# Shaping a minibinder against an HTH-type transcriptional regulator

How does a small protein grip a surface where tyrosine rings and aliphatic side chains alternate with glycines and polar groups? It must cover an uneven, oily surface without crowding it, while leaving polar atoms either a partner or access to water. This is the problem posed by a mostly helical site on an HTH-type (helix-turn-helix) transcriptional regulator from Bacillota.

Target sequence, possibly one domain of the protein: MENTEWELNEEKQSFIEKLGIYYESYGIPRIGGRILGLMLVSYQPVSAEQISKFLQVSRGSISTNVRLLVSNGLLEKTSKAGDRTDYYTISESIWDHAIKVRIDGFKHLKQIVAHGVKTVEEDAVTNKHLPDMHRWINKMIDSHEKALVEWRKEMED

Starting minibinder, 87 residues: SSDDFFSSPNFRLNLVLFFAPFLAHLAKKGNKDAYKKVKKAILKALKSDDDDPRKVFKKLAKSVRKVYKDAGDEKEFSKLLFLSALN

Backbone model:
Amino acid sequence: MENTEWELNEEKQSFIEKLGIYYESYGIPRIGGRILGLMLVSYQPVSAEQISKFLQVSRGSISTNVRLLVSNGLLEKTSKAGDRTDYYTISESIWDHAIKVRIDGFKHLKQIVAHGVKTVEEDAVTNKHLPDMHRWINKMIDSHEKALVEWRKEMED
Amino acid sequence: SSDDFFSSPNFRLNLVLFFAPFLAHLAKKGNKDAYKKVKKAILKALKSDDDDPRKVFKKLAKSVRKVYKDAGDEKEFSKLLFLSALN
Repeated sequence: MENTEWELNEEKQSFIEKLGIYYESYGIPRIGGRILGLMLVSYQPVSAEQISKFLQVSRGSISTNVRLLVSNGLLEKTSKAGDRTDYYTISESIWDHAIKVRIDGFKHLKQIVAHGVKTVEEDAVTNKHLPDMHRWINKMIDSHEKALVEWRKEMED
Repeated sequence: SSDDFFSSPNFRLNLVLFFAPFLAHLAKKGNKDAYKKVKKAILKALKSDDDDPRKVFKKLAKSVRKVYKDAGDEKEFSKLLFLSALN
């Protein structure tokens, strides 16, 4: 029964609430950001009962939101030997996925812009904006791919 | 922070960059109808006369969520929204 008396200080509680508000500004229910915030400040996996207690939210609501976050790959379910309680933590792949989502967006935008460049190549003197944007997108892709590679190496070490 | 996103003089670029992953996903799935609807919603948001960036964003996000819901893929919308906000 290690860790059952785990405690949140005021700074951790403030971070959790700020993250909830942050995600809410993007149209994500506040409880989702609060659960993520709790997972980020937790040094060990957390049970649904502990989440309910720390966030002062009904166990039913926590079960629903945690299942969604697990099914979306944002959280992982885990267990402890000899303990049938389900515990949850940040998915190790969450940061990898966040960078990849941004890269996918840039690559798709690059396709759109590259097609546009072809439509104006015959009048290149008057249309430097699309070629400039295409070059900028390539730089953004390169920097994000390098960041992803570096992140993956750090997680191996 | 979120204030930097919504208060930026480049807010419209931030909108495009935020929702480009949604277009990328729909293109990979081959859902041409949903793709067209999301693209149209983004373009409408870029043309908006509303001076409140947060209101423009919320309206766009609601429109994109509806397209994903109608396509039976609302869970993926939630995942992409959550991950895009991390960036």

All structures and binding effects here are computed, not measured. Each variant is made from the incumbent, the best design so far, and compared with it.

## F18S

What happens when serine replaces Phe18 in the binder's helix 2?

Prediction: Predicted binding is greatly reduced. Phe18 rests against target Tyr26, whereas the serine variant cannot be placed on the target with confidence. Its contacts are therefore unknown, though removing the ring plausibly leaves a gap beside the tyrosine. The starting design remains the incumbent.

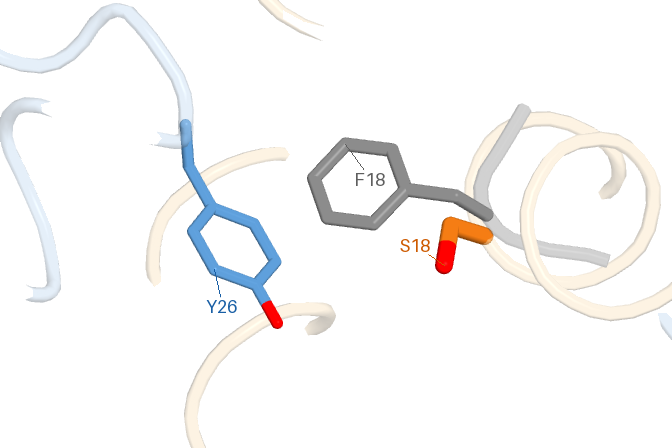
F18S beside target Tyr26, with the old side chain gray, the new one orange and the target residue blue. Dashes in these pictures mark polar contacts in a single prediction; the text goes by what most predictions agree on, which may be fewer bonds.

## A20H

How does the binder fare with histidine for Ala20 in helix 2?

Prediction: The edit is predicted to destabilize the complex severely. Ala20 lies against target Gly105. Histidine keeps that contact and reaches target Leu109, but binder Val16 loses its hold on that leucine. Glycine lets a neighboring helix approach closely, so a bulky ring may disturb the fit. Alanine stays.

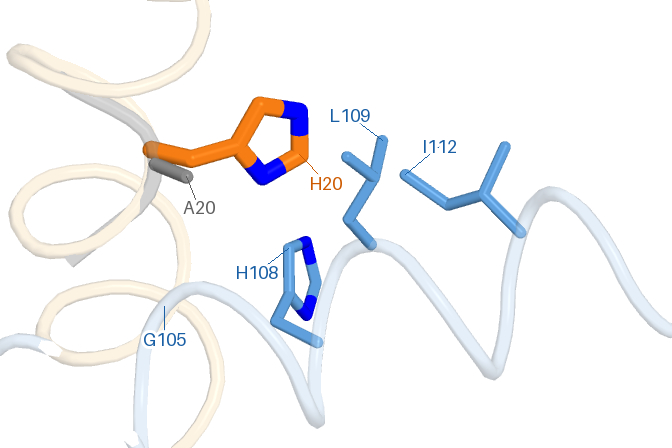
A20H with target Gly105, His108, Leu109 and Ile112.

## F5D and F18V

What follows from changing binder Phe5, in helix 1, to aspartate and Phe18 to valine?

Prediction: Predicted binding is sharply reduced. Both phenylalanines lean on target Tyr26. Valine still reaches it, but aspartate finds no lasting partner. Elsewhere, binder Ser84 gains a backbone hydrogen bond to target Arg102, and binder Asn87 stops packing against target Ala98. Thinner aromatic cover around the tyrosine is a likely cause, although the edits are not separated. Neither is kept.

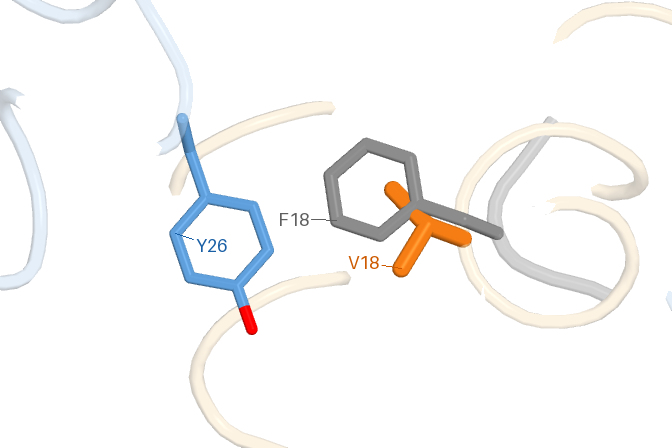
F18V next to target Tyr26.

## L23S

What is the effect of serine in place of the binder's Leu23, in helix 2?

Prediction: A large destabilization is predicted, and the edit is dropped. Leucine and serine both merely graze target His108, so the contacts do not explain the loss. Leucine favors helices more than serine does and may support the binder's own fold.

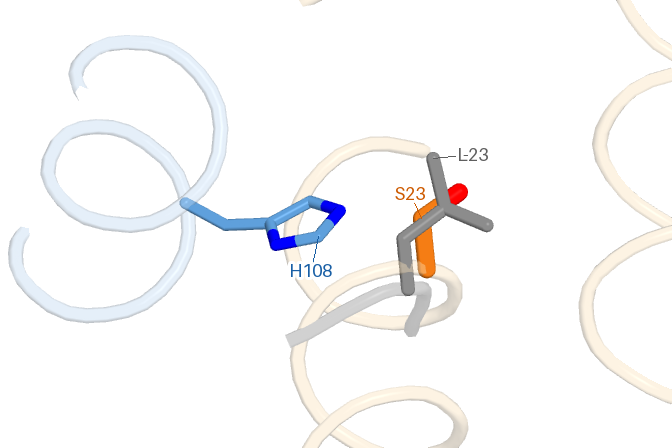
L23S near target His108.

## S1W

How does tryptophan compare with Ser1 at the binder's N-terminus?

Prediction: Predicted binding is essentially unchanged. Serine brushes target Tyr22, and tryptophan settles against no part of the target. A large nonpolar ring probably offers little on a loose chain end. The incumbent stands.

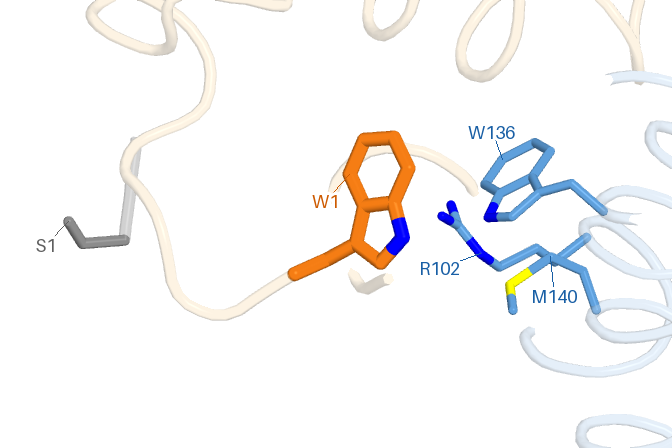
S1W, with the old binder laid onto the new pose, and target Arg102, Trp136 and Met140.

## S2D and K79F

What if binder Ser2, in helix 1, becomes aspartate and Lys79, in helix 5, becomes phenylalanine?

Prediction: Predicted binding is reduced. Ser2 sits against target Tyr22 and Tyr26, while aspartate only skims the former. Phe79 keeps lysine's contact with target Asn72 and adds target Leu74 and His97, but binder Phe82 loses target Leu69. Either edit could be responsible, and new contacts at one position evidently need not benefit the whole. Both are discarded.

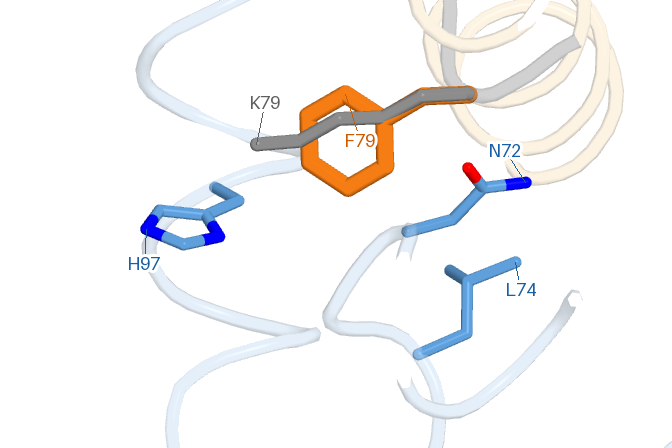
K79F among target Asn72, Leu74 and His97.

## F82W

What does tryptophan do in place of Phe82 in the binder's helix 5?

Prediction: It is predicted to stabilize the complex. Phe82 occupies a largely nonpolar pocket formed by target Tyr23, Ile28, Gly32, Leu69 and Leu74. The larger indole keeps these neighbors and also reaches target Leu36. Fuller packing appears to outweigh a lost backbone hydrogen bond between binder Ala85 and target Tyr22. This variant becomes the incumbent.

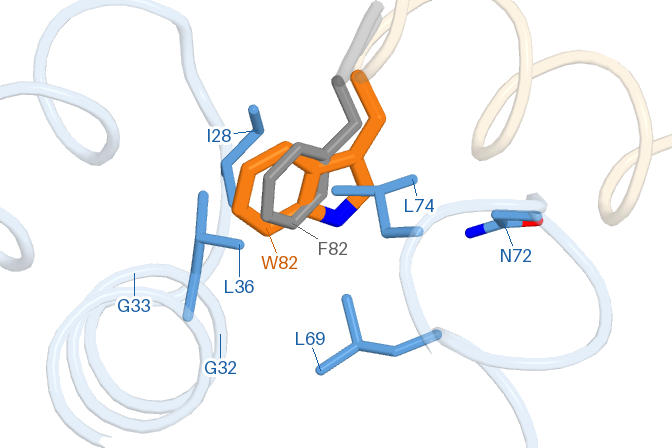
F82W with target Ile28, Gly32, Gly33, Leu36, Leu69, Asn72 and Leu74.

## L23S with Trp82 in place

How does serine at binder position 23 fare in this incumbent?

Prediction: Predicted binding is reduced. Leucine lightly touches target His108 and Ile112, and serine retains only the faint histidine contact. So small a change at the interface again suggests a role within the binder. Leu23 is retained.

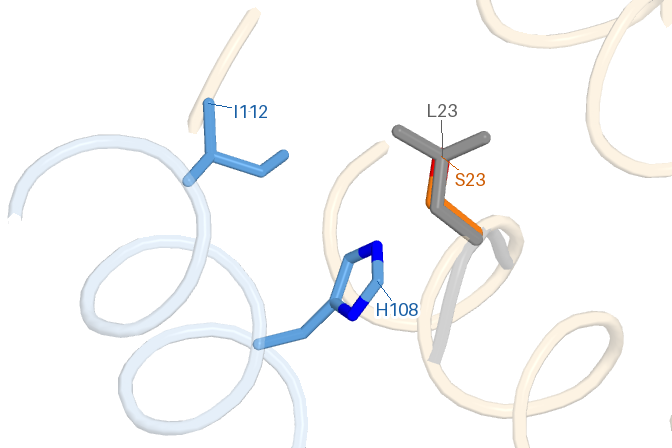
L23S beside target His108 and Ile112.

## K75Q and K79R

What comes of exchanging Lys75 for glutamine and Lys79 for arginine in the binder's helix 5?

Prediction: Predicted binding is improved. Lys75 grazes target Asn72, and glutamine grazes target Ser71 as well. Arg79 lies against the asparagine as lysine does, and binder Ser78 gains a hydrogen bond to it. A better match to this polar patch may explain the gain, but neither edit can be credited alone. Both join Trp82 in the incumbent.

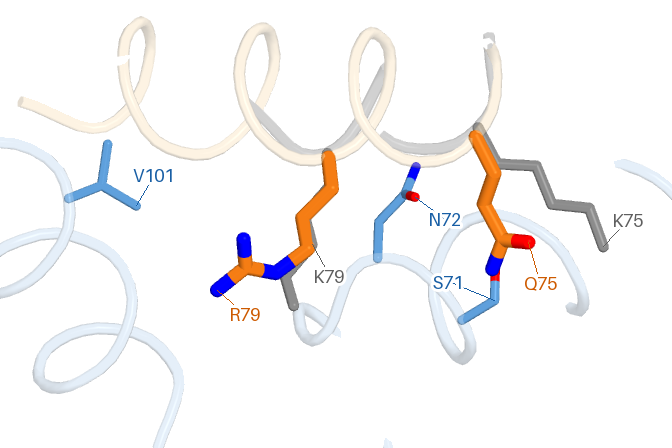
K75Q and K79R with target Ser71, Asn72 and Val101.

## S2P and A27S

How does the binder respond to proline for Ser2 together with serine for Ala27 in helix 2?

Prediction: Predicted binding is about the same. Proline meets target Tyr22 as Ser2 does, and position 27 stays in marginal contact with target His108. Both sites seem peripheral enough to accept these small side chains. Neither edit is carried forward.

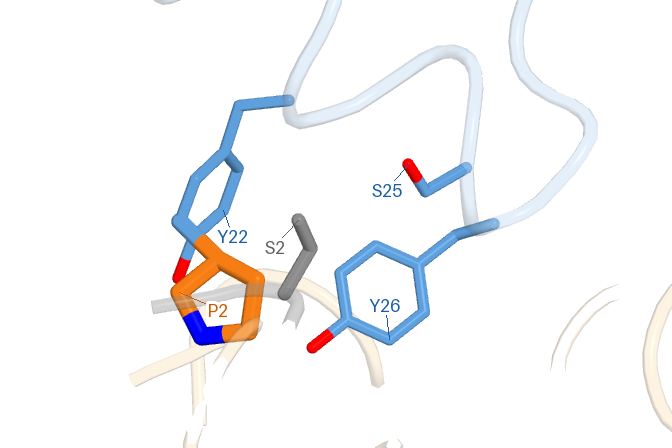
S2P near target Tyr22, Ser25 and Tyr26.

## L23T

What happens with threonine in place of binder Leu23?

Prediction: The complex is predicted to be destabilized, so leucine stays. Either residue makes only glancing contact with target His108, which leaves the result unexplained at the interface. Like serine, threonine is smaller, more polar and less suited to a helix than leucine, consistent with an effect on the fold.

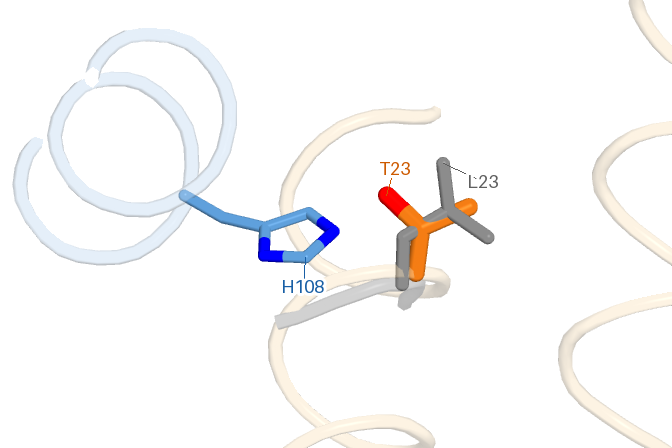
L23T next to target His108.

## S7N and D49K

What if binder Ser7, in helix 1, becomes asparagine and Asp49, in a loop, becomes lysine?

Prediction: The pair leaves predicted binding effectively unchanged. Neither position has a persistent contact with the target before or after, which probably explains why even a charge reversal matters little. The incumbent is kept.

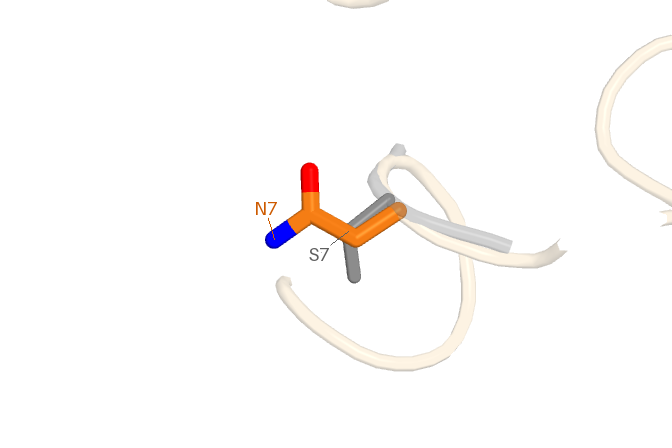
S7N, with no target residue close enough to be drawn.

## S2P

What does proline at binder position 2 do by itself?

Prediction: No appreciable change in binding is predicted. Serine's packing against target Tyr22 gives way to light contact with target Tyr22 and Tyr26. Proline is often tolerated at the start of a helix, where its missing amide hydrogen costs little. Ser2 remains.

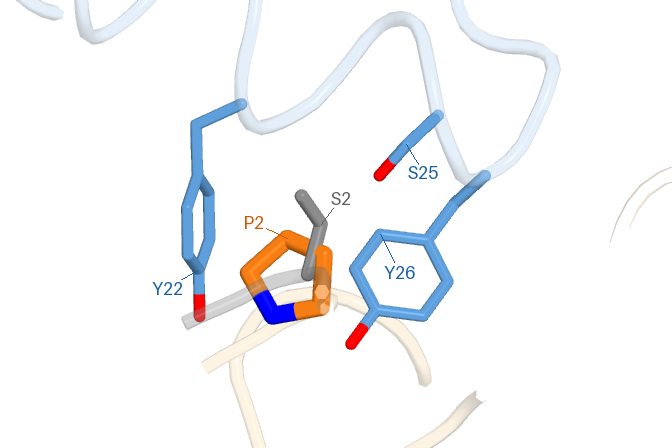
S2P with target Tyr22, Ser25 and Tyr26.

## R79Y and W82F

What results when binder Arg79 becomes tyrosine and Trp82 returns to phenylalanine?

Prediction: Predicted binding is greatly reduced. Tyr79 keeps the contact with target Asn72 and hydrogen-bonds to target His97. Phe82 stays in the pocket but lacks tryptophan's contacts with target Gly32 and Gly33. Binder Ser78 loses its hydrogen bond to target Asn72, and binder Leu86 parts from target Tyr23 and Leu74.

Gains elsewhere, including the restored backbone bond from binder Ala85 to target Tyr22, do not compensate. The earlier F82W result suggests that the smaller ring contributes to the loss, but the tyrosine's share is unknown. Both edits are rejected.

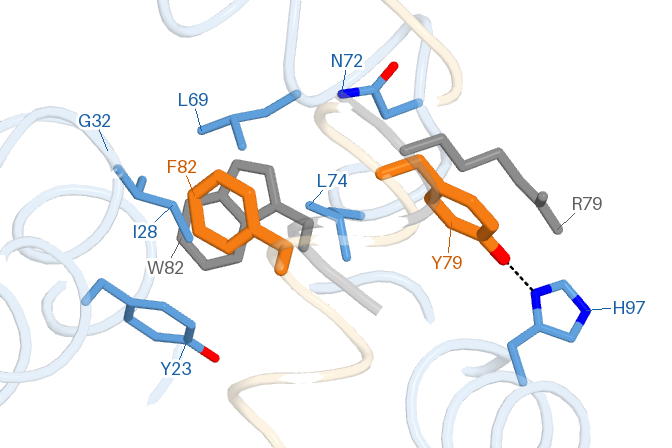
R79Y and W82F with target Tyr23, Ile28, Gly32, Leu69, Asn72, Leu74 and His97.

## L13F

How does phenylalanine compare with Leu13 in the binder's helix 2?

Prediction: Predicted binding is practically unchanged. Leucine just reaches target Trp136, while phenylalanine packs against it. Aromatic rings can pair favorably, and the contacts do not show why this pairing brings no benefit. The incumbent keeps leucine.

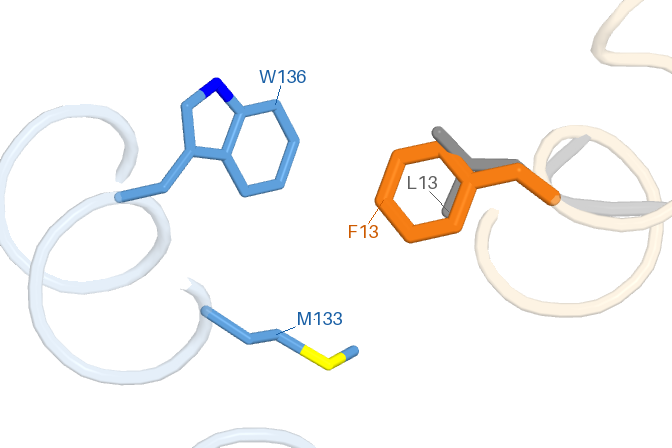
L13F beside target Met133 and Trp136.

## L23T and A24S

What follows when threonine at binder position 23 is combined with serine for the adjacent Ala24?

Prediction: Together they are predicted to destabilize the complex. Ala24 nestles against target Asp104 and His108. Serine keeps the histidine contact and hydrogen-bonds to the aspartate's backbone, while position 23 still only skims the histidine. Since L23T alone reduces predicted binding, A24S need not be harmful, but its new bond does not rescue the pair. Neither is adopted.

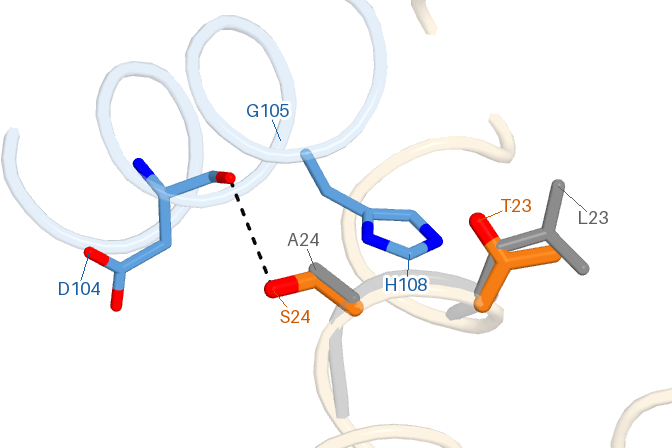
L23T and A24S with target Asp104, Gly105 and His108.

## L17V

What is the effect of valine for Leu17 in the binder's helix 2?

Prediction: Predicted binding is improved. Leucine contacts target Phe106 and Trp136, whereas valine keeps only the phenylalanine. The contacts alone do not account for the gain, though a shorter nonpolar side chain may let the helix sit more comfortably against these rings. Val17 enters the incumbent.

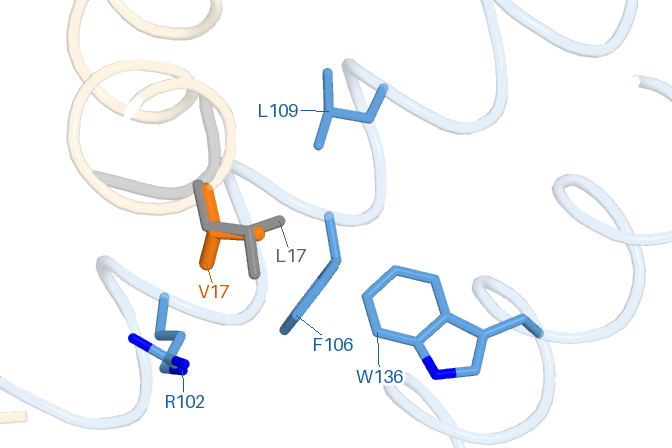
L17V among target Arg102, Phe106, Leu109 and Trp136.

## A85S

How does the binder fare with serine for Ala85 in helix 5?

Prediction: The predicted stability of the complex is much the same. Both residues fit against target Tyr23 and Tyr26, so there seems to be room for a hydroxyl, although it gains no hydrogen bond to the target. Alanine stays.

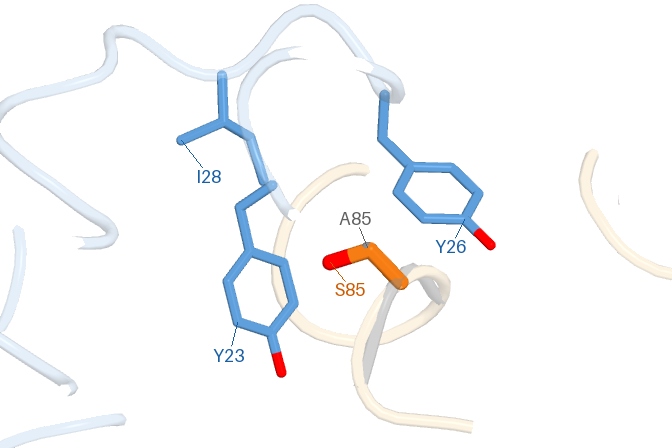
A85S with target Tyr23, Tyr26 and Ile28.

## What this target wants from a binder

The best design carries L17V, K75Q, K79R and F82W. Its predicted binding is greatly improved over the start, and its interface is modelled with confidence.

Final sequence: SSDDFFSSPNFRLNLVVFFAPFLAHLAKKGNKDAYKKVKKAILKALKSDDDDPRKVFKKLAKSVRKVYKDAGDEQEFSRLLWLSALN

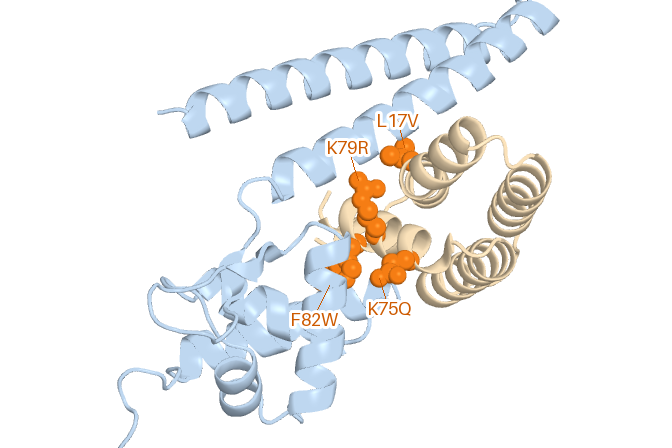
The final complex, with the target pale blue, the binder pale orange and the side chains that differ from the start as orange spheres.

The predictions favor a mostly nonpolar face with side chains sized to their surroundings. On binder helix 5, tryptophan at 82 suits the pocket lined by target Tyr23, Ile28, Gly32, Leu36, Leu69 and Leu74, while binder leucines 80, 81, 83 and 86 extend the packing. Polar residues serve the edge: binder Gln75 and Arg79 are favored as a pair, and in the final model Gln75 and Ser78 hydrogen-bond to target Ser71 and Asn72, respectively.

On binder helix 2, the models prefer compact residues, with valine at 17 against target Phe106 and alanine at 20 over target Gly105. Binder Phe18 joins Phe5, Phe6 and Phe57 in an aromatic cluster around target Tyr26. Hydrogen bonds from binder Tyr35 to target His108 and from binder Asn87 to the backbone of target Ala98 also appear, though no edit tests them.

The predictions argue against stripping rings from that cluster, placing bulk at position 20, or trading binder Leu23 for a small polar residue, however little it touches the target. Aromatics at 79 merit caution, since they occur only in paired edits that reduce predicted binding. The edits at binder positions 1, 7, 13, 27, 49 and 85, like proline at 2, are tolerated but bring no predicted gain.